Scientist: A cysteine, the first of a closely spaced pair, sits in a loop at this site. The target is a glutaredoxin family protein from Bacillales, and the design is a 91-residue minibinder.

Target sequence: MENQKVEIYTTKTCPDCKAAKEFLSSHSISYIENDIEDDSKNMDNLIALTGKHIVPTIKFGDEVFIGFSINREKIESLLT

Starting design: MSWEEMEEIIREELGDDAETFFELMEAAEEVYERGGYGDYEFDPDYDLSDDVVDRYKDLAKYLADFQNELSDEQLYQVMYVYDYAERYRNR

The predicted pose of the binder on its target:
Amino acid sequence: MENQKVEIYTTKTCPDCKAAKEFLSSHSISYIENDIEDDSKNMDNLIALTGKHIVPTIKFGDEVFIGFSINREKIESLLT
Amino acid sequence: MSWEEMEEIIREELGDDAETFFELMEAAEEVYERGGYGDYEFDPDYDLSDDVVDRYKDLAKYLADFQNELSDEQLYQVMYVYDYAERYRNR
Repeated sequence: MENQKVEIYTTKTCPDCKAAKEFLSSHSISYIENDIEDDSKNMDNLIALTGKHIVPTIKFGDEVFIGFSINREKIESLLT
Repeated sequence: MSWEEMEEIIREELGDDAETFFELMEAAEEVYERGGYGDYEFDPDYDLSDDVVDRYKDLAKYLADFQNELSDEQLYQVMYVYDYAERYRNR
């Protein structure tokens, strides 16, 4: 069973970000929230990770997803 | 992928419903130009059937699989359309 660290890059008013956090919480998944509006380092890290200033971006260990709802099925497959 | 290739795919798949898909992409472009954070103050208010909404989701997901061939803006646009359709379906 793999132990994966989960990180999400968000903004405060992003609807898909809210959906992503609700999804992770509903599955009892602990995650680190990196709000890119609160700290420019979070934006810098997002760009270093994906090259894109797009939220939500969700990192499951080494797997990175740009967008939550559009990737929901792939993300769910990682949880099984 | 060129805009012309993307436009052709969208029109072929959606026919008369393609215009609203394009309008959603334009709304996404406005958000993207403001920083690309998905912070859209006023989502467009369209009267869409469940069938059309499901077709939008399927097409947007298909286009997103070309991720490495899409510009950042194109990727954001298809991601937004999928997210809009999902929220519309569940409202």

Colleague: All structures and effects here are computed, not measured, and outcomes reflect how a model rates the predicted interface. The binder's fourth helix supplies most contacts, many of them with the target's I54, I66 and I70.

Scientist: What about L75→N? That leucine rests against the target's K52 and I66.

Colleague: It is expected to hurt. No reliable binding arrangement emerges, perhaps because asparagine is too short and polar to cover I66.

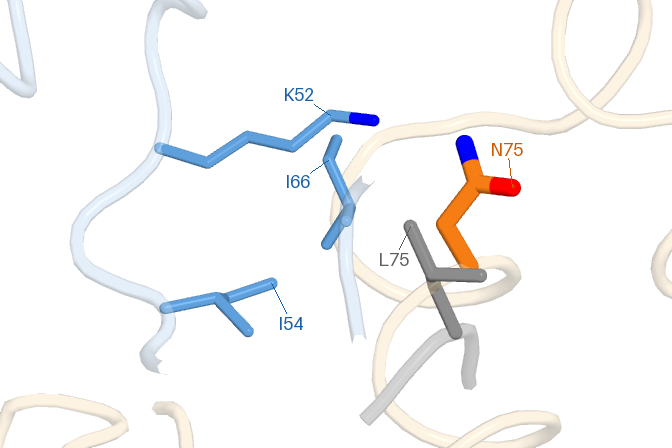
L75→N near target K52, I54 and I66, with the old side chain gray, the new one orange and target residues blue. Dashes in these pictures mark polar contacts in a single prediction; some don't hold up in repeat predictions, and the text doesn't count them.

Scientist: And K61→F/V78→W? K61 forms a salt bridge with target E73, and V78 grazes target I70.

Colleague: Together they should hurt badly, and the model cannot place the binder with confidence. Lost charge pairing or added bulk could be responsible.

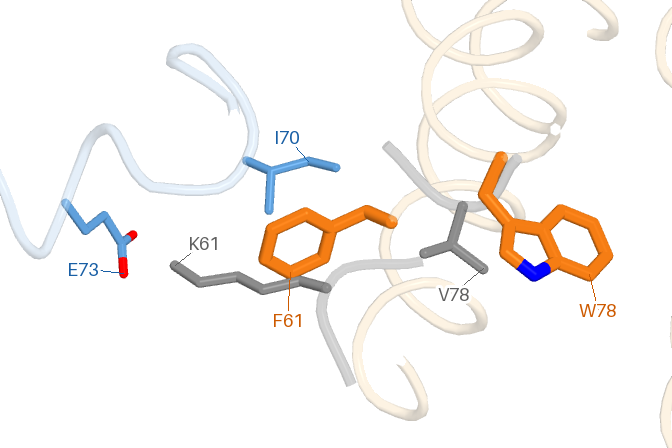
K61→F/V78→W beside target I70 and E73.

Scientist: D39→E/L75→R? D39 hydrogen-bonds to target T13, while L75 meets K52 and I66.

Colleague: This pair is expected to hurt, leaving the placement uncertain. Arginine might repel the target's K52, but the longer acid could also matter.

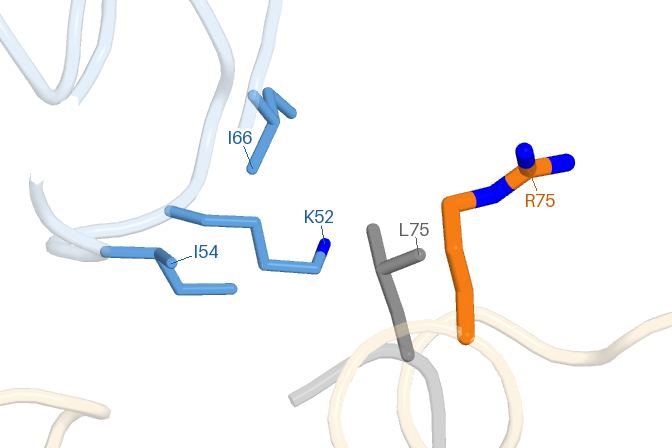
L75→R near target K52, I54 and I66.

Scientist: What of V78→I alone, where valine only brushes target I70?

Colleague: No real change is expected. Isoleucine's contact is just as faint, so we keep the starting design.

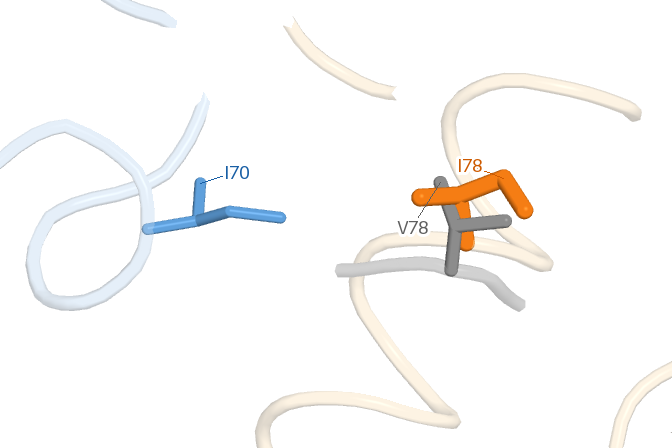
V78→I beside target I70.

Scientist: D83→H? The aspartate lies against another acid, the target's D16.

Colleague: That is expected to help greatly, and it becomes the current lead. Histidine still meets D16, presumably without the repulsion. Binder D72 gains hydrogen bonds to target H53, and the binder's L70 backbone gains one to target K52, although binder Y32 and Y37 lose some packing.

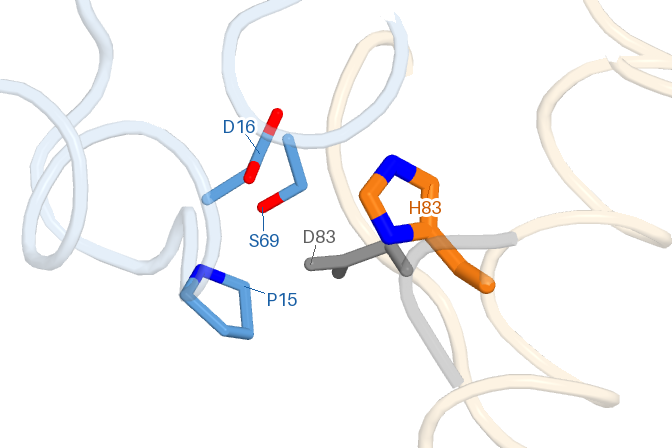
D83→H with target P15, D16 and S69.

Scientist: How about Q67→M? This binder glutamine lightly touches target K52 and I66.

Colleague: The prediction is that it hurts severely, with no dependable arrangement of the complex. Such faint original contacts don't explain so large an effect.

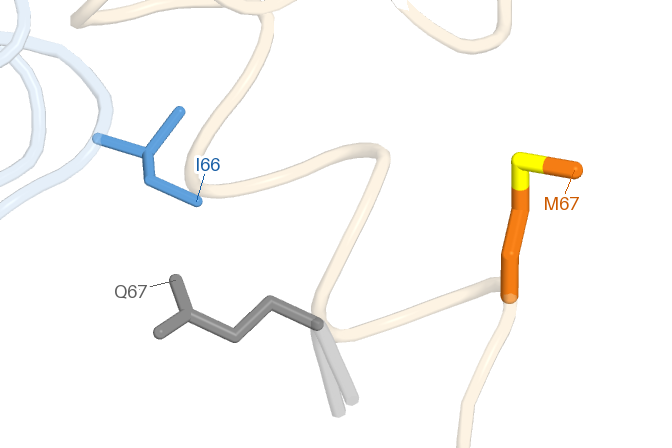
Q67→M near target I66, with the variant laid onto the earlier design's pose.

Scientist: L75→E/Y82→F? L75 now contacts target K52, I54 and I66. Y82 leans on target S69 and I70 and hydrogen-bonds to the S69 backbone.

Colleague: The expected effect is about neutral, so the current lead stands. Glutamate keeps leucine's partners and adds a salt bridge to K52, while phenylalanine keeps the packing without the hydrogen bond. Gains and losses may cancel.

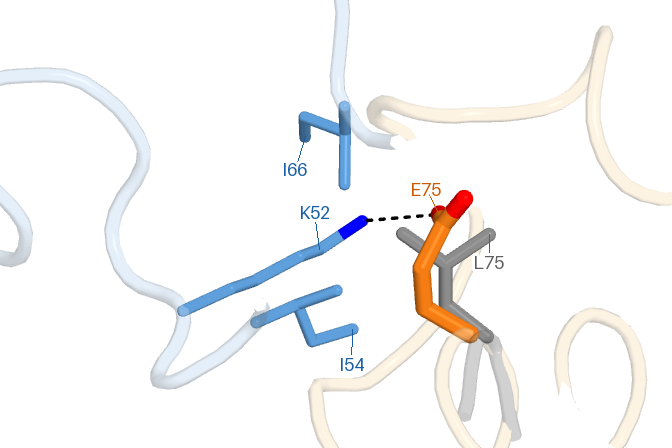
L75→E among target K52, I54 and I66.

Scientist: D65→N, at the aspartate that forms a salt bridge with target K74?

Colleague: It should make little difference, and isn't kept. Asparagine only skims K74, which suggests that bridge is dispensable, though new contacts from binder Q67 and M79 may compensate.

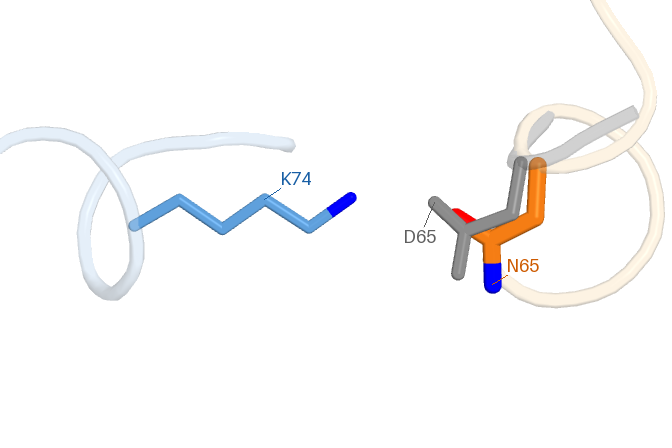
D65→N beside target K74.

Scientist: Y82→N/E86→I? The tyrosine engages target S69 and I70, and E86 just reaches S69.

Colleague: Expect these to hurt. N82 retains I70 but loses S69, I86 stays peripheral, and binder D72 loses its bonds to target H53. Removing the ring is a plausible cause, though not isolated here.

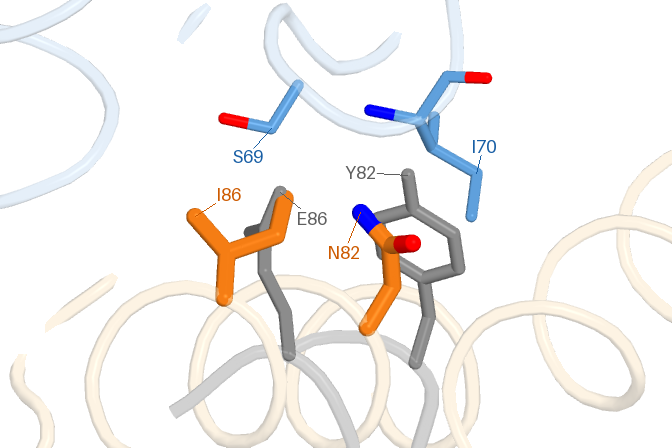
Y82→N/E86→I near target S69 and I70.

Scientist: K61→Y? In the current lead, this lysine lies against target I70 and pairs with E73.

Colleague: It too is expected to hurt. Tyrosine preserves the I70 contact but cannot form the salt bridge, so the positive charge probably matters.

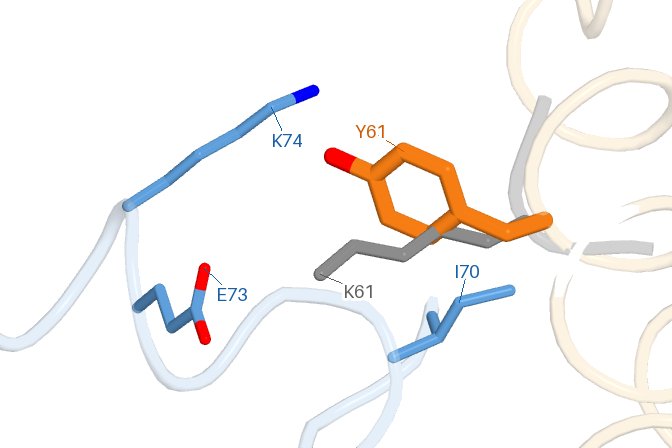
K61→Y with target I70, E73 and K74.

Scientist: What about A28→G/Y32→H/P44→Y/Y82→F? A28 and P44 have no lasting target contact, Y32 grazes target H53, and Y82 meets S69 and I70.

Colleague: The set is expected to help a great deal, and this variant is now the current lead. H32 hydrogen-bonds to the H53 backbone, F82 keeps its packing, and binder M79 gains contact with I70. G28 and Y44 make no stable contact. The new bond may contribute, but no single substitution can take the credit.

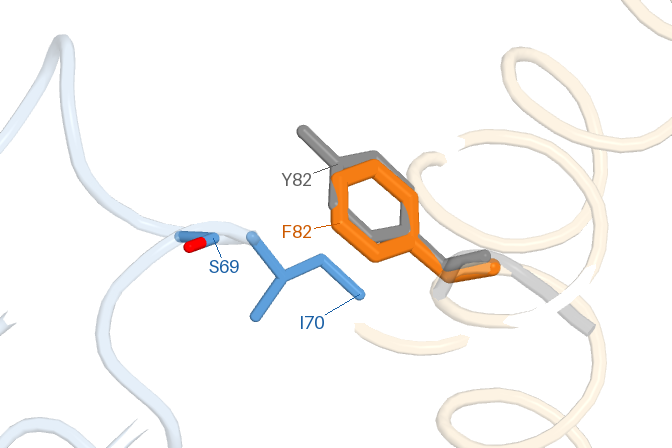
Y82→F against target S69 and I70.

Scientist: E86→Q, where the glutamate has only slight contact with target S69?

Colleague: The model expects it to hurt. Glutamine touches S69 just as lightly, so the contacts offer no explanation.

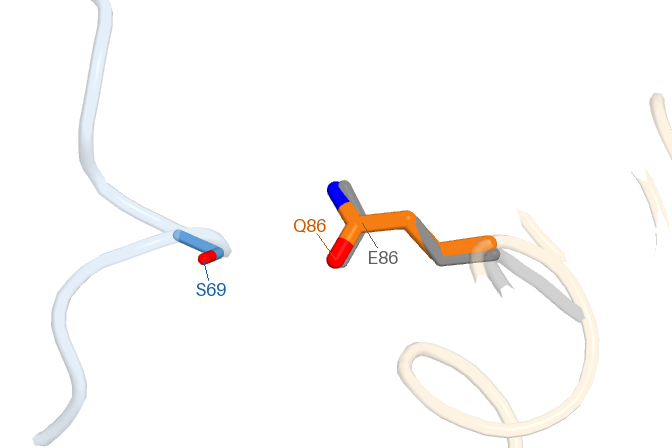
E86→Q beside target S69.

Scientist: Y40→F/Y76→E? Y40 brushes target I54 and V55, and Y76 presses against I54.

Colleague: They are expected to hurt considerably. F40 has no persistent contact, while E76 still meets I54. Binder H32, Y37 and D72 lose hydrogen bonds to the target's backbone at H53 and V55. A charge may suit the nonpolar I54 poorly, though the lost Y40 hydroxyl could also count.

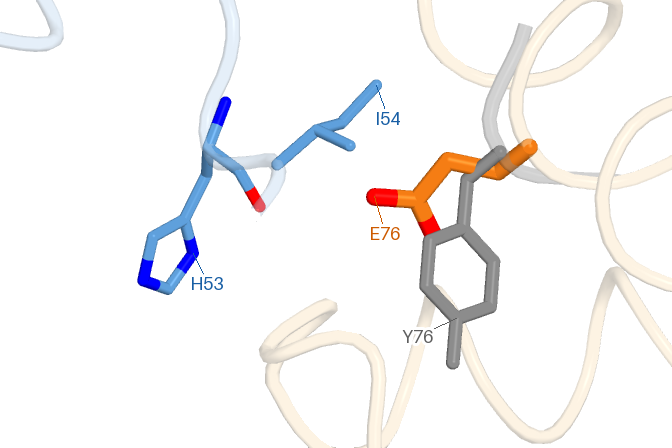
Y76→E near target H53 and I54.

Scientist: F82→I, replacing the ring that lies on target S69 and I70?

Colleague: That should hurt sharply, and no trustworthy complex is predicted. Being hydrophobic is apparently not enough: this spot seems to need a broad, flat ring.

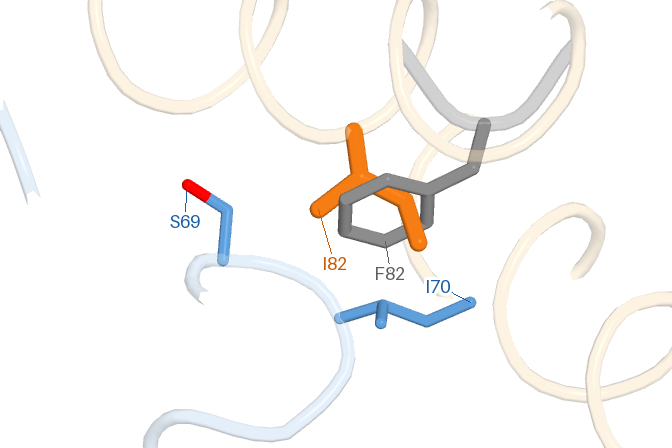
F82→I beside target S69 and I70.

Scientist: A64→G/F82→H, then? Both original residues contact target I70, and F82 also meets S69.

Colleague: This variant is also expected to hurt a lot. Glycine hardly reaches I70. H82 keeps both partners, but binder H32 and D72 lose contacts with target H53. Glycine may loosen its helix, or the smaller, polar ring may cover I70 less well.

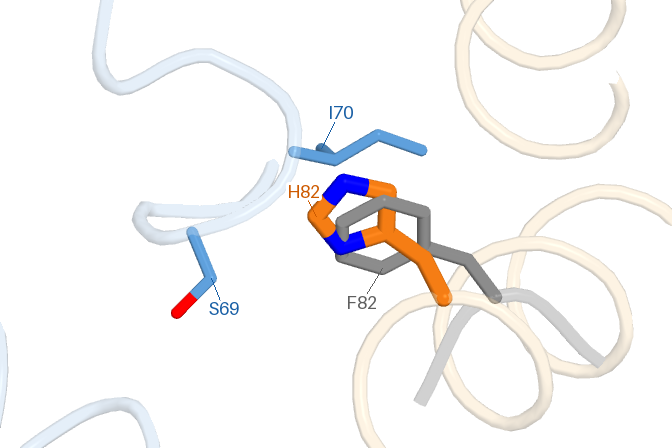
F82→H beside target S69 and I70.

Scientist: E7→K/Y76→F? E7 has no regular target contact, and Y76 sits against target I54.

Colleague: The pair is expected to help, and it becomes the current lead. F76 stays on I54, and K7 makes no consistent contact. A fully nonpolar ring may suit isoleucine better, but the contacts don't tell us which substitution matters.

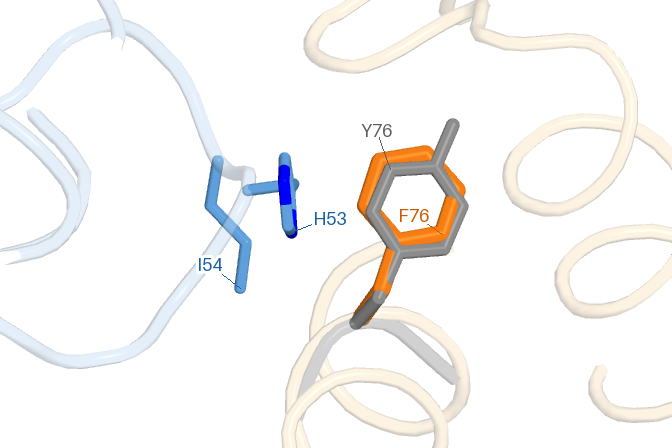
Y76→F near target H53 and I54.

Scientist: Y37→E? This loop tyrosine lies against target M43 and H53, and its backbone hydrogen-bonds to that of target V55.

Colleague: It is predicted to hurt. Glutamate holds none of those contacts, and binder H32 loses its bond to H53. The ring probably anchors the loop.

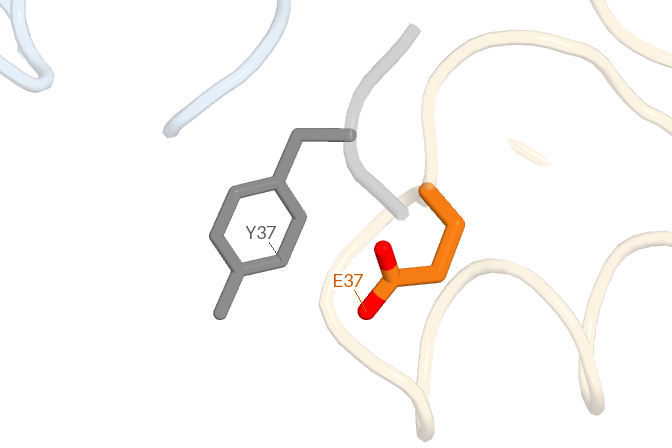
Y37→E with the old binder laid onto the new pose, and no target residue near enough to be drawn.

Scientist: D65→S/L75→P? D65 pairs with target K74, and L75 nestles among K52, I54 and I66.

Colleague: They are expected to hurt heavily. S65 trades the salt bridge for a backbone hydrogen bond to K74. P75 scarcely reaches I54 and I66, and binder D72 loses contacts with K52 and H53. Proline disturbing the helix is the likelier cause, since losing the bridge mattered little earlier.

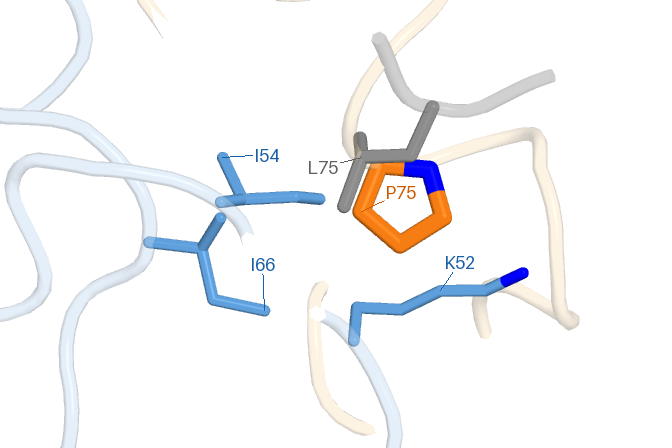
L75→P near target K52, I54 and I66.

Scientist: Which design comes out best, and what does this target want?

Colleague: The best carries E7→K/A28→G/Y32→H/P44→Y/Y76→F/Y82→F/D83→H. Its interface is confidently predicted and rates far above the starting design's.

Final design: MSWEEMKEIIREELGDDAETFFELMEAGEEVHERGGYGDYEFDYDYDLSDDVVDRYKDLAKYLADFQNELSDEQLFQVMYVFHYAERYRNR

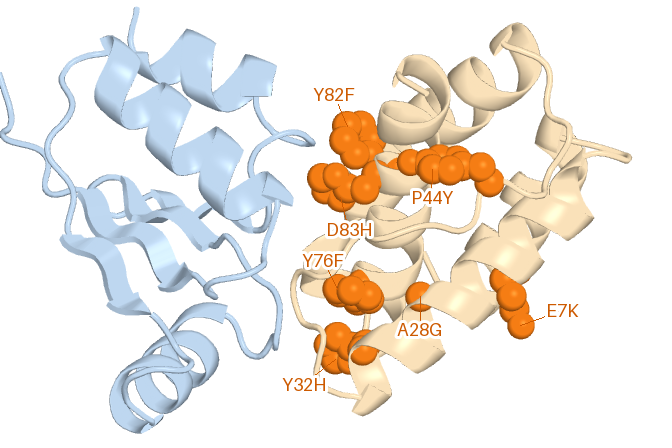
The whole final complex, with the target pale blue, the binder pale orange and side chains that differ from the start as orange spheres.

Colleague: The predictions favor a largely nonpolar helix face over the target's I54, I66 and I70, supplied by binder L75, F76, M79 and F82. Position 82 does best with phenylalanine or tyrosine. Position 75 seems to need enough reach to cover the isoleucines, and glutamate was tolerated there in one pairing.

Around that core, they favor histidine at binder position 83 facing target D16, lysine at 61 facing E73, and tyrosine at 37 against M43 and H53. Hydrogen bonds from binder H32 and D72 to target H53 accompany the best designs, while the salt bridge to K74 looks optional.

They argue against an acid facing D16, asparagine at binder position 75, isoleucine at 82 and probably proline in the contact helix. Even the lightly touching binder residues Q67 and E86 deserve caution, since replacing either is expected to hurt.